# Reading a nanobody interface on ribonuclease VapC

A tryptophan on one helix of the bacterial ribonuclease VapC offers a binder a broad aromatic surface to lean against. The site around it mixes acidic side chains with a nonpolar stretch of loop built from proline and methionine. This was the target for a ranked series of variants of a 123-residue nanobody.

Target sequence: MILLDTHALVWADSDVKKLGRRSRGLIERLWSRGEVAVSALSFWEVAVLQAARRLDLPMPAAQWRTELLDGGLKEVPVDGAIALRAAGLGALPGDPIDRLIVATALERGAALMTADEGLLGWEHALKRHDARL

Starting nanobody: EVQLVESGGGVVQPGGSLRLSCAASGFTISDSIMYWYRQAAGIERELIASINPRGRTYYVDSVKGRFTISRDNSENTMYLQMNSLRAEDTGLYYCASRRPLFGIRPGERPFYWGQGTLVTVSS

A model of the two together, with the target as the first chain:
Amino acid sequence: MILLDTHALVWADSDVKKLGRRSRGLIERLWSRGEVAVSALSFWEVAVLQAARRLDLPMPAAQWRTELLDGGLKEVPVDGAIALRAAGLGALPGDPIDRLIVATALERGAALMTADEGLLGWEHALKRHDARL
Amino acid sequence: EVQLVESGGGVVQPGGSLRLSCAASGFTISDSIMYWYRQAAGIERELIASINPRGRTYYVDSVKGRFTISRDNSENTMYLQMNSLRAEDTGLYYCASRRPLFGIRPGERPFYWGQGTLVTVSS
Repeated sequence: MILLDTHALVWADSDVKKLGRRSRGLIERLWSRGEVAVSALSFWEVAVLQAARRLDLPMPAAQWRTELLDGGLKEVPVDGAIALRAAGLGALPGDPIDRLIVATALERGAALMTADEGLLGWEHALKRHDARL
Repeated sequence: EVQLVESGGGVVQPGGSLRLSCAASGFTISDSIMYWYRQAAGIERELIASINPRGRTYYVDSVKGRFTISRDNSENTMYLQMNSLRAEDTGLYYCASRRPLFGIRPGERPFYWGQGTLVTVSS
């Protein structure tokens, strides 16, 4: 299973140049097995960015989510176990949402796909894929 | 080359009906999410209907019950049946397509757009 962070999800859907060739190939292979996932919090981030006009989607975020889930994307809800794991992470650079996404990946035994250099360089056993490659 | 060509627009009286067509070439619509957008003068394009490869449909509230999206995969053509037309339905109608998340290849665009067909609802 691979968990996409919010930017990797947006790139996979809409910006083929930013998402690296290896990352797209990995998503394509895992997609047919139902092994590509996102945190439910990524849709919150997308909706906030769309409302702030910092992300250009051709449709409302709610419809965008519906289409992705209908297409086979897995959504992981944030539960208490994920919340507590996120609180227990050490010195992780980034905002609190990054902690919750990382905790989601850890709780589900998933690798994280991200282009965030702070997450990629974080000293931890979490398996990560650079979304740019 | 991907092309989407709309047709069937015209002038119709309020309460009337029109059927728009979107003929696709360069890809197979059965593998795509197909959309109808509407643009009134001075307003941004608005998503009004969609149909996914499995036939699941979406409609914006303002057209629910009046408009029906459909497709004929053998003709590679999508349709929009518009009934009970109102003056507010006047605008340019565009079809659009998107490949599912994992059908996009390097160099492909995430969305392809038609040129639009004009619908005028007036007395």

Every structure and effect described here came from computed predictions and comparisons between them, and none was measured. Residues are numbered sequentially along each chain, without an antibody numbering scheme.

In the starting model, the binder's CDR1 met target M59 and E67, and its CDR2 reached target Q63 and D70. The long CDR3 spanned target D13, W31 and P58, among others. Each candidate made one substitution in the template, meaning the best design so far, and was judged against it.

## 1. I104L

The predicted effect of I104L on binding was neutral. In the binder's CDR3, I104 had rested against target V16 and made a backbone hydrogen bond to target R24. Leucine, the same size but branched differently, only grazed target E28, and binder R54 lost its hydrogen bond to the backbone of target D70. Those contacts apparently mattered little, and the starting design remained the template.

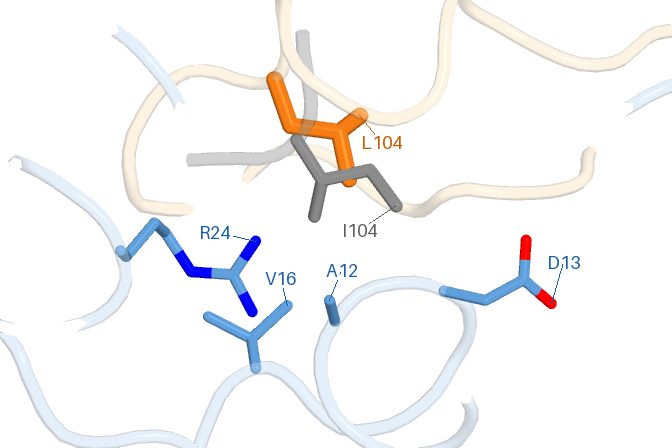
I104L, with the old side chain in gray, the new one in orange, and target A12, D13, V16 and R24 in blue. Only one of the repeated predictions is pictured each time, with dashes for its possible hydrogen bonds; only those that persist from model to model count as bonds in the text.

## 2. P110L

P110L left the binder's predicted hold on the target far looser than the template's. This CDR3 proline had sat against target S14, whereas the leucine variant could not be placed reliably on the target. Proline restricts the backbone, so its removal may have cost the loop a useful shape. The substitution was dropped.

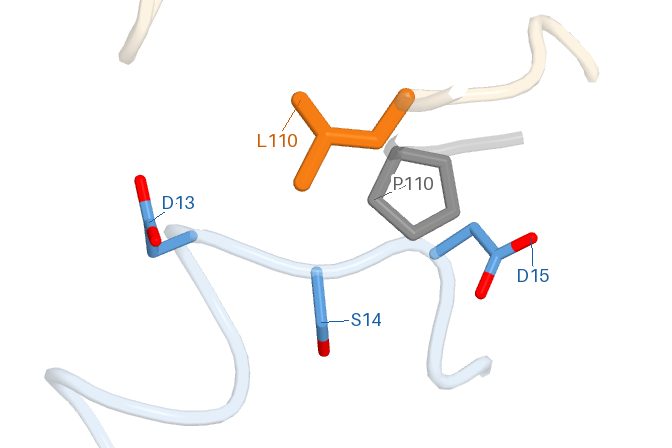
P110L beside target D13, S14 and D15.

## 3. F111W

For F111W, the computed call was no real difference. Binder F111, in CDR3, had lain against target P58, and the larger tryptophan kept that contact while reaching target M59. Either aromatic ring seemed to suit this nonpolar loop, but the added reach brought no clear benefit, so the template kept phenylalanine.

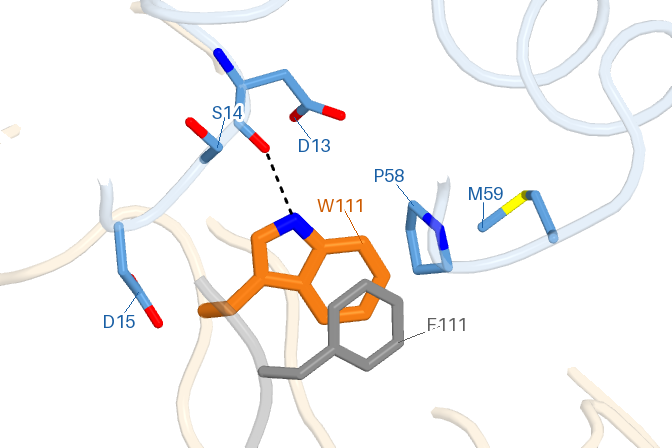
F111W with target P58 and M59, along with D13, S14 and D15.

## 4. R105Y

Here was the story with R105Y: the variant was predicted to bind the target better. Binder R105, in CDR3, had only brushed target V16, and the tyrosine made no consistent contact of its own. Elsewhere, binder E108 settled against V16, while binder R98 gained a hydrogen bond to the backbone of target D13 and gave up its salt bridge to target E67.

The benefit was therefore probably indirect, perhaps arising from a change in how CDR3 lay on the target. R105Y was carried forward in the new template.

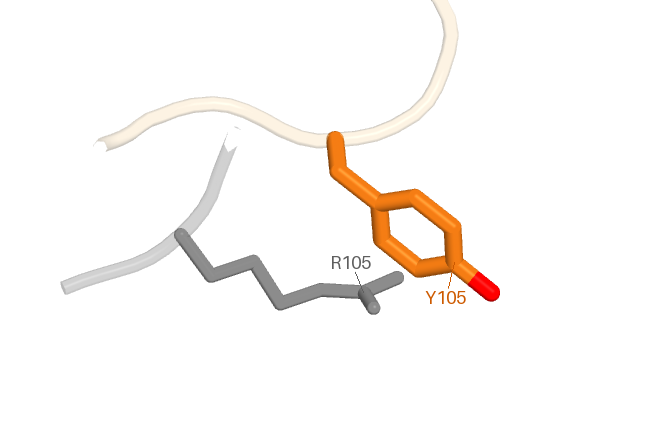
R105Y, with the old binder laid onto the new pose and no target residue close enough to draw.

## 5. I104L

Introducing I104L into the new template left its predicted affinity about the same. In this background, neither isoleucine nor leucine at this CDR3 position kept a steady contact with the target, which may explain why the exchange mattered so little. I104 stayed.

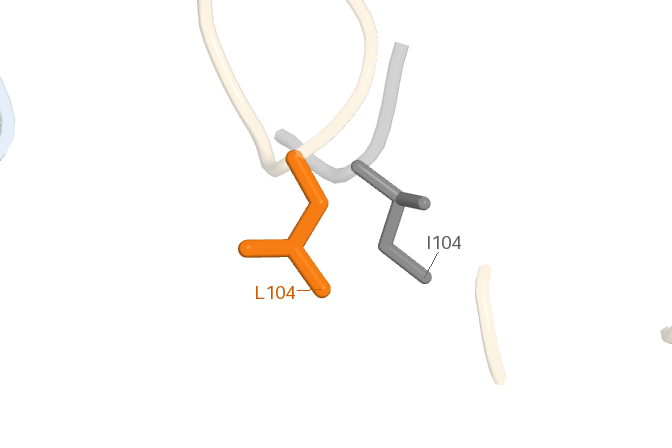
I104L, with no target residue near enough to be shown.

## 6. E108K

E108K came out neutral for predicted binding. The binder's CDR3 glutamate had leaned on target V16. The lysine lay against target D15 instead, and binder framework residue L47 picked up a contact with target M59. A lysine beside an aspartate might look attractive, but no salt bridge appeared between them. The position tolerated a reversal of charge, and the template retained E108.

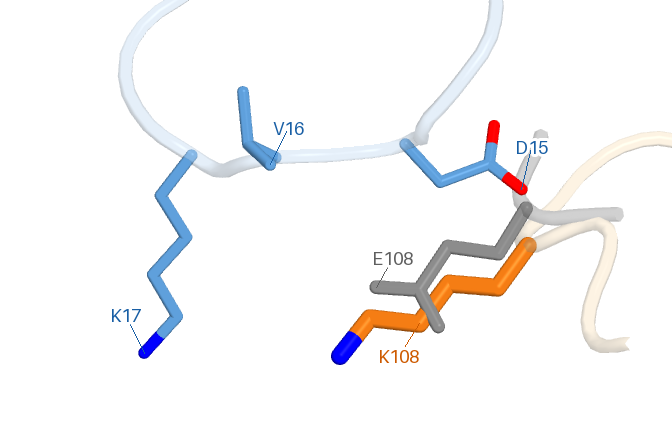
E108K alongside target D15, V16 and K17.

## 7. R98T

With R98T, the modelled grip on the target was far looser than the template's. Binder R98, in CDR3, had formed a salt bridge with target D13 and a hydrogen bond to that residue's backbone. The threonine variant had no dependable bound arrangement. Being short and uncharged, threonine presumably could replace neither the reach nor the charge of arginine, and it was not kept.

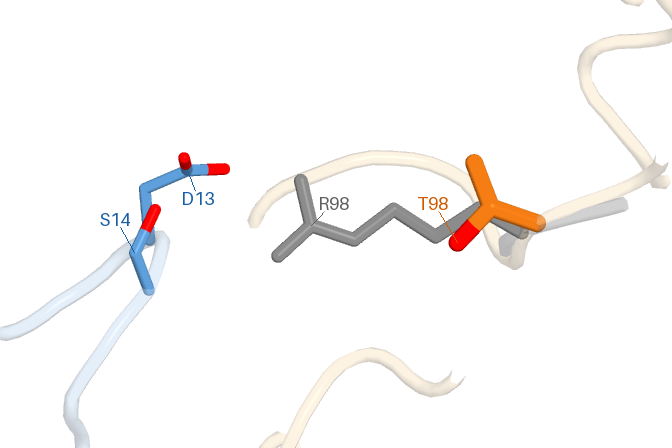
R98T near target D13 and S14.

## 8. R98N

The predicted verdict on R98N was far worse. Where binder R98 had engaged both the side chain and the backbone of target D13, asparagine left the binder's placement uncertain. An amide can donate hydrogen bonds, so the result suggested that polarity alone, on a short neutral side chain, was not enough. The template was unchanged.

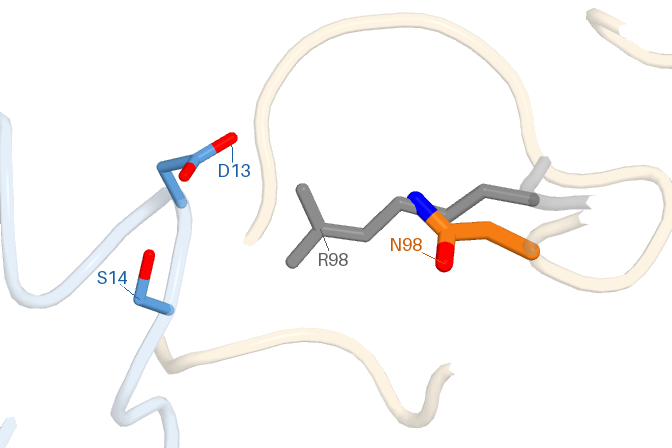
R98N, with the variant laid onto the earlier design's pose beside target D13 and S14.

## 9. Y35A

As for the Y35A variant, it was expected to bind the target far worse. In CDR1, binder Y35 had pressed against target M59 and E67 and hydrogen-bonded to E67. With alanine, no convincing complex emerged. Tyrosine supplies a ring for packing and a hydroxyl for hydrogen bonding, and because alanine removed both, their contributions could not be separated. Y35 was retained.

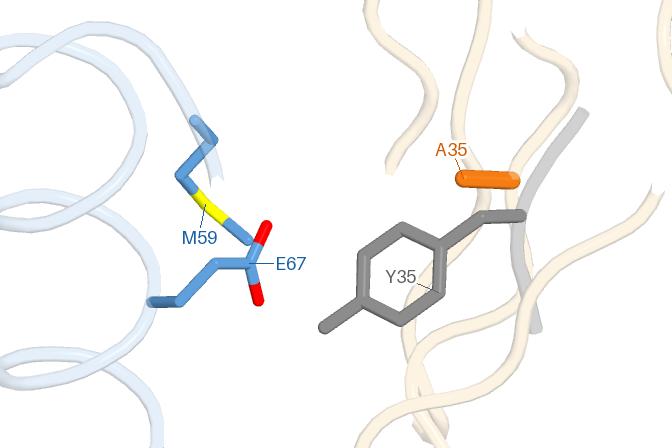
Y35A with target M59 and E67.

## 10. R98Y

Putting R98Y into the binder sharply decreased its predicted affinity. The arginine's bonds to target D13 gave way to a model too uncertain for contacts to be read. Tyrosine is large and can form hydrogen bonds, but it carries no positive charge. Taken with threonine and asparagine, it pointed to a need for arginine's combination of charge and flexible length. R98 remained.

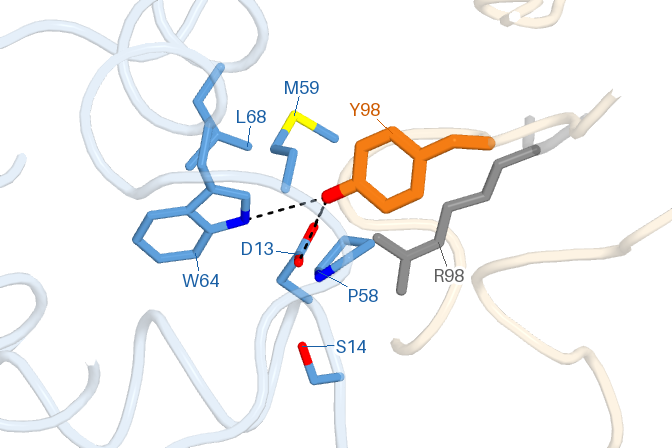
R98Y among target D13, S14, P58, M59, W64 and L68.

## 11. I33K

The computed effect of I33K was strongly unfavorable for binding. Binder I33, in CDR1, had nestled against target E67, and the lysine variant found no well-defined position on the target. Although lysine could in principle pair with that glutamate, the spot may depend on the compact, nonpolar shape of isoleucine. The template kept I33.

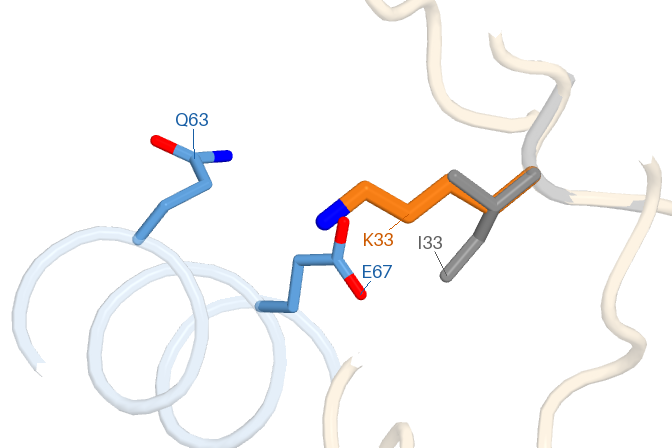
I33K, with the variant laid onto the earlier design's pose near target Q63 and E67.

## 12. L101F

L101F left the binder's predicted hold tighter than the template's. Binder L101, in CDR3, had contacted target W31 and L68, and phenylalanine kept the same partners. Binder L47 also gained a contact with target M59.

A broad, flat ring plausibly fitted the tryptophan and leucine surface more fully than the smaller branched side chain had. The L47 contact had also appeared with E108K without a clear benefit, which made it a less likely explanation by itself. L101F joined R105Y in the template.

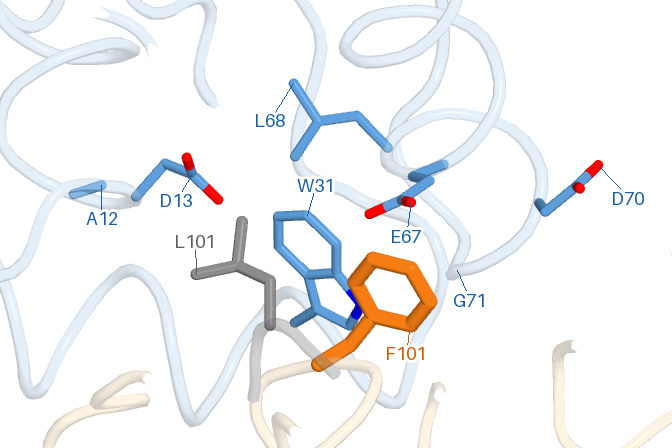
L101F with target W31 and L68, as well as A12, D13, E67, D70 and G71.

## 13. I104L

On the updated template, the computed call for I104L was no appreciable difference. Neither the old nor the new CDR3 side chain held a lasting contact with the target. As in the earlier backgrounds, the two isomers appeared interchangeable, and isoleucine stayed.

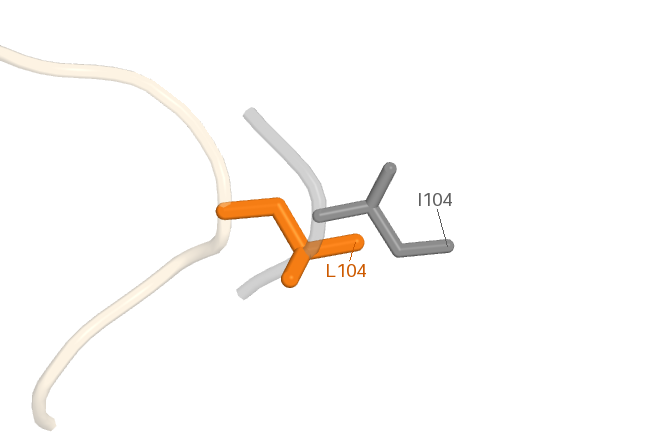
I104L, with no target residue within drawing distance.

## 14. P110Y

The upshot for P110Y was that it was predicted to bind far worse. Binder P110 had no stable target contact in this template, whereas tyrosine lay against target D13 and S14. Binder R54 regained its hydrogen bond to the backbone of target D70, and binder R98 its salt bridge to target E67. However, R98 lost its hydrogen bond to the D13 backbone, and binder R109 lost a salt bridge to D13.

New contacts thus did not guarantee a better design. Read alongside P110L, the result suggested that proline shaped CDR3 so that its neighbors could engage D13. The proline was kept.

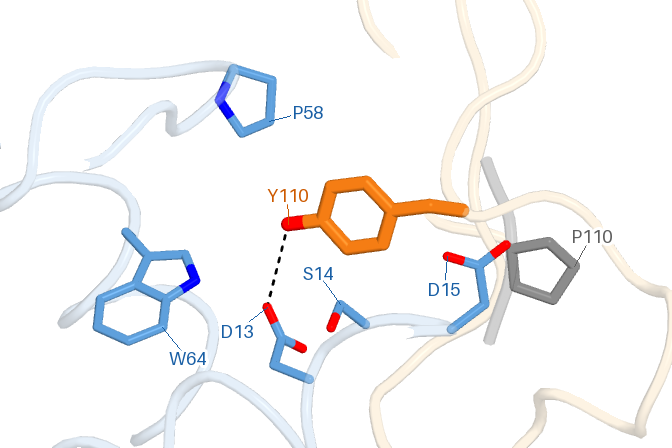
P110Y amid target D13, S14, D15, P58 and W64.

## 15. R109E

Introducing R109E decreased the binder's predicted affinity. In CDR3, R109 had formed a salt bridge with target D13, but glutamate found no regular partner. Binder R98 also lost its hydrogen bond to the D13 backbone, and a new contact between binder F101 and target L9 did not compensate. Reversing the charge probably removed an attraction and unsettled the loop around the aspartate. The template kept R109.

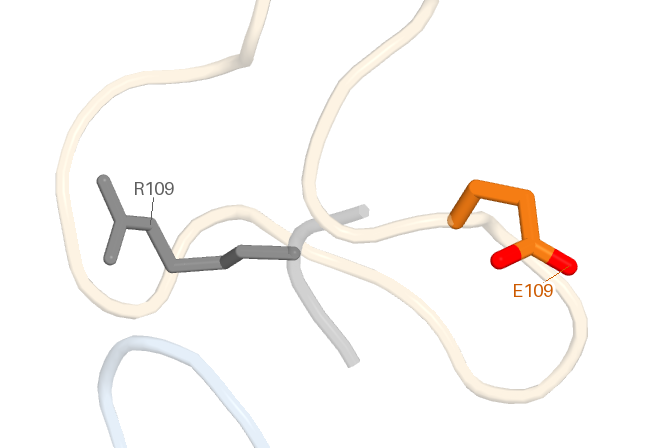
R109E, with the old binder laid onto the new pose and no target residue near enough to appear.

## What VapC wants from a binder

The best design overall carried R105Y and L101F. It ranked far above the start in predicted binding, and its interface was modelled with moderate confidence.

Final nanobody: EVQLVESGGGVVQPGGSLRLSCAASGFTISDSIMYWYRQAAGIERELIASINPRGRTYYVDSVKGRFTISRDNSENTMYLQMNSLRAEDTGLYYCASRRPFFGIYPGERPFYWGQGTLVTVSS

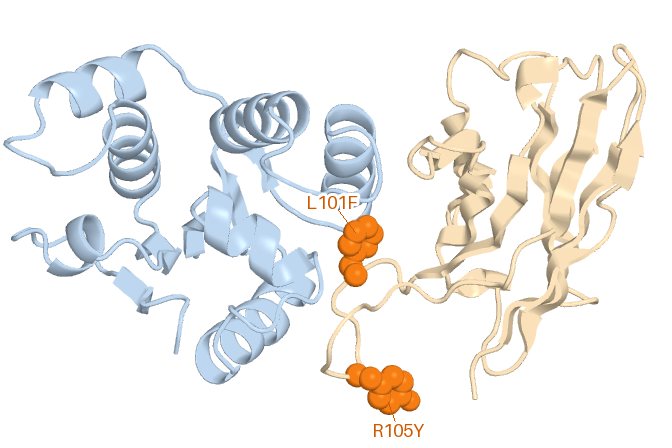
The whole final complex, with the target in pale blue, the binder in pale orange, and the side chains changed by L101F and R105Y as orange spheres.

The predictions favored positive charge facing target D13, supplied by binder R98 and R109, and aromatic rings against target W31, supplied by binder F101 and F102. They also favored binder I33 and Y35 against target E67, with the tyrosine reaching target M59 as well. Proline at binder position 110 and tyrosine at 105 seemed to help indirectly, perhaps through the shape of CDR3.

Other contacts in the final model went untested, including salt bridges from binder R56 to target D70 and from binder E44 to target R53. Binder F102 was likewise never varied. There was some freedom at binder positions 104, 108 and 111, which accepted leucine, lysine and tryptophan, respectively, with little predicted change.

The predictions argued against neutral replacements for binder R98, an acid at 109, a lysine at 33, stripping the side chain from Y35, and trading P110 for a bulky residue. They favored a binder that kept its arginines on target D13, its CDR1 packing on target E67 and an aromatic face on target W31.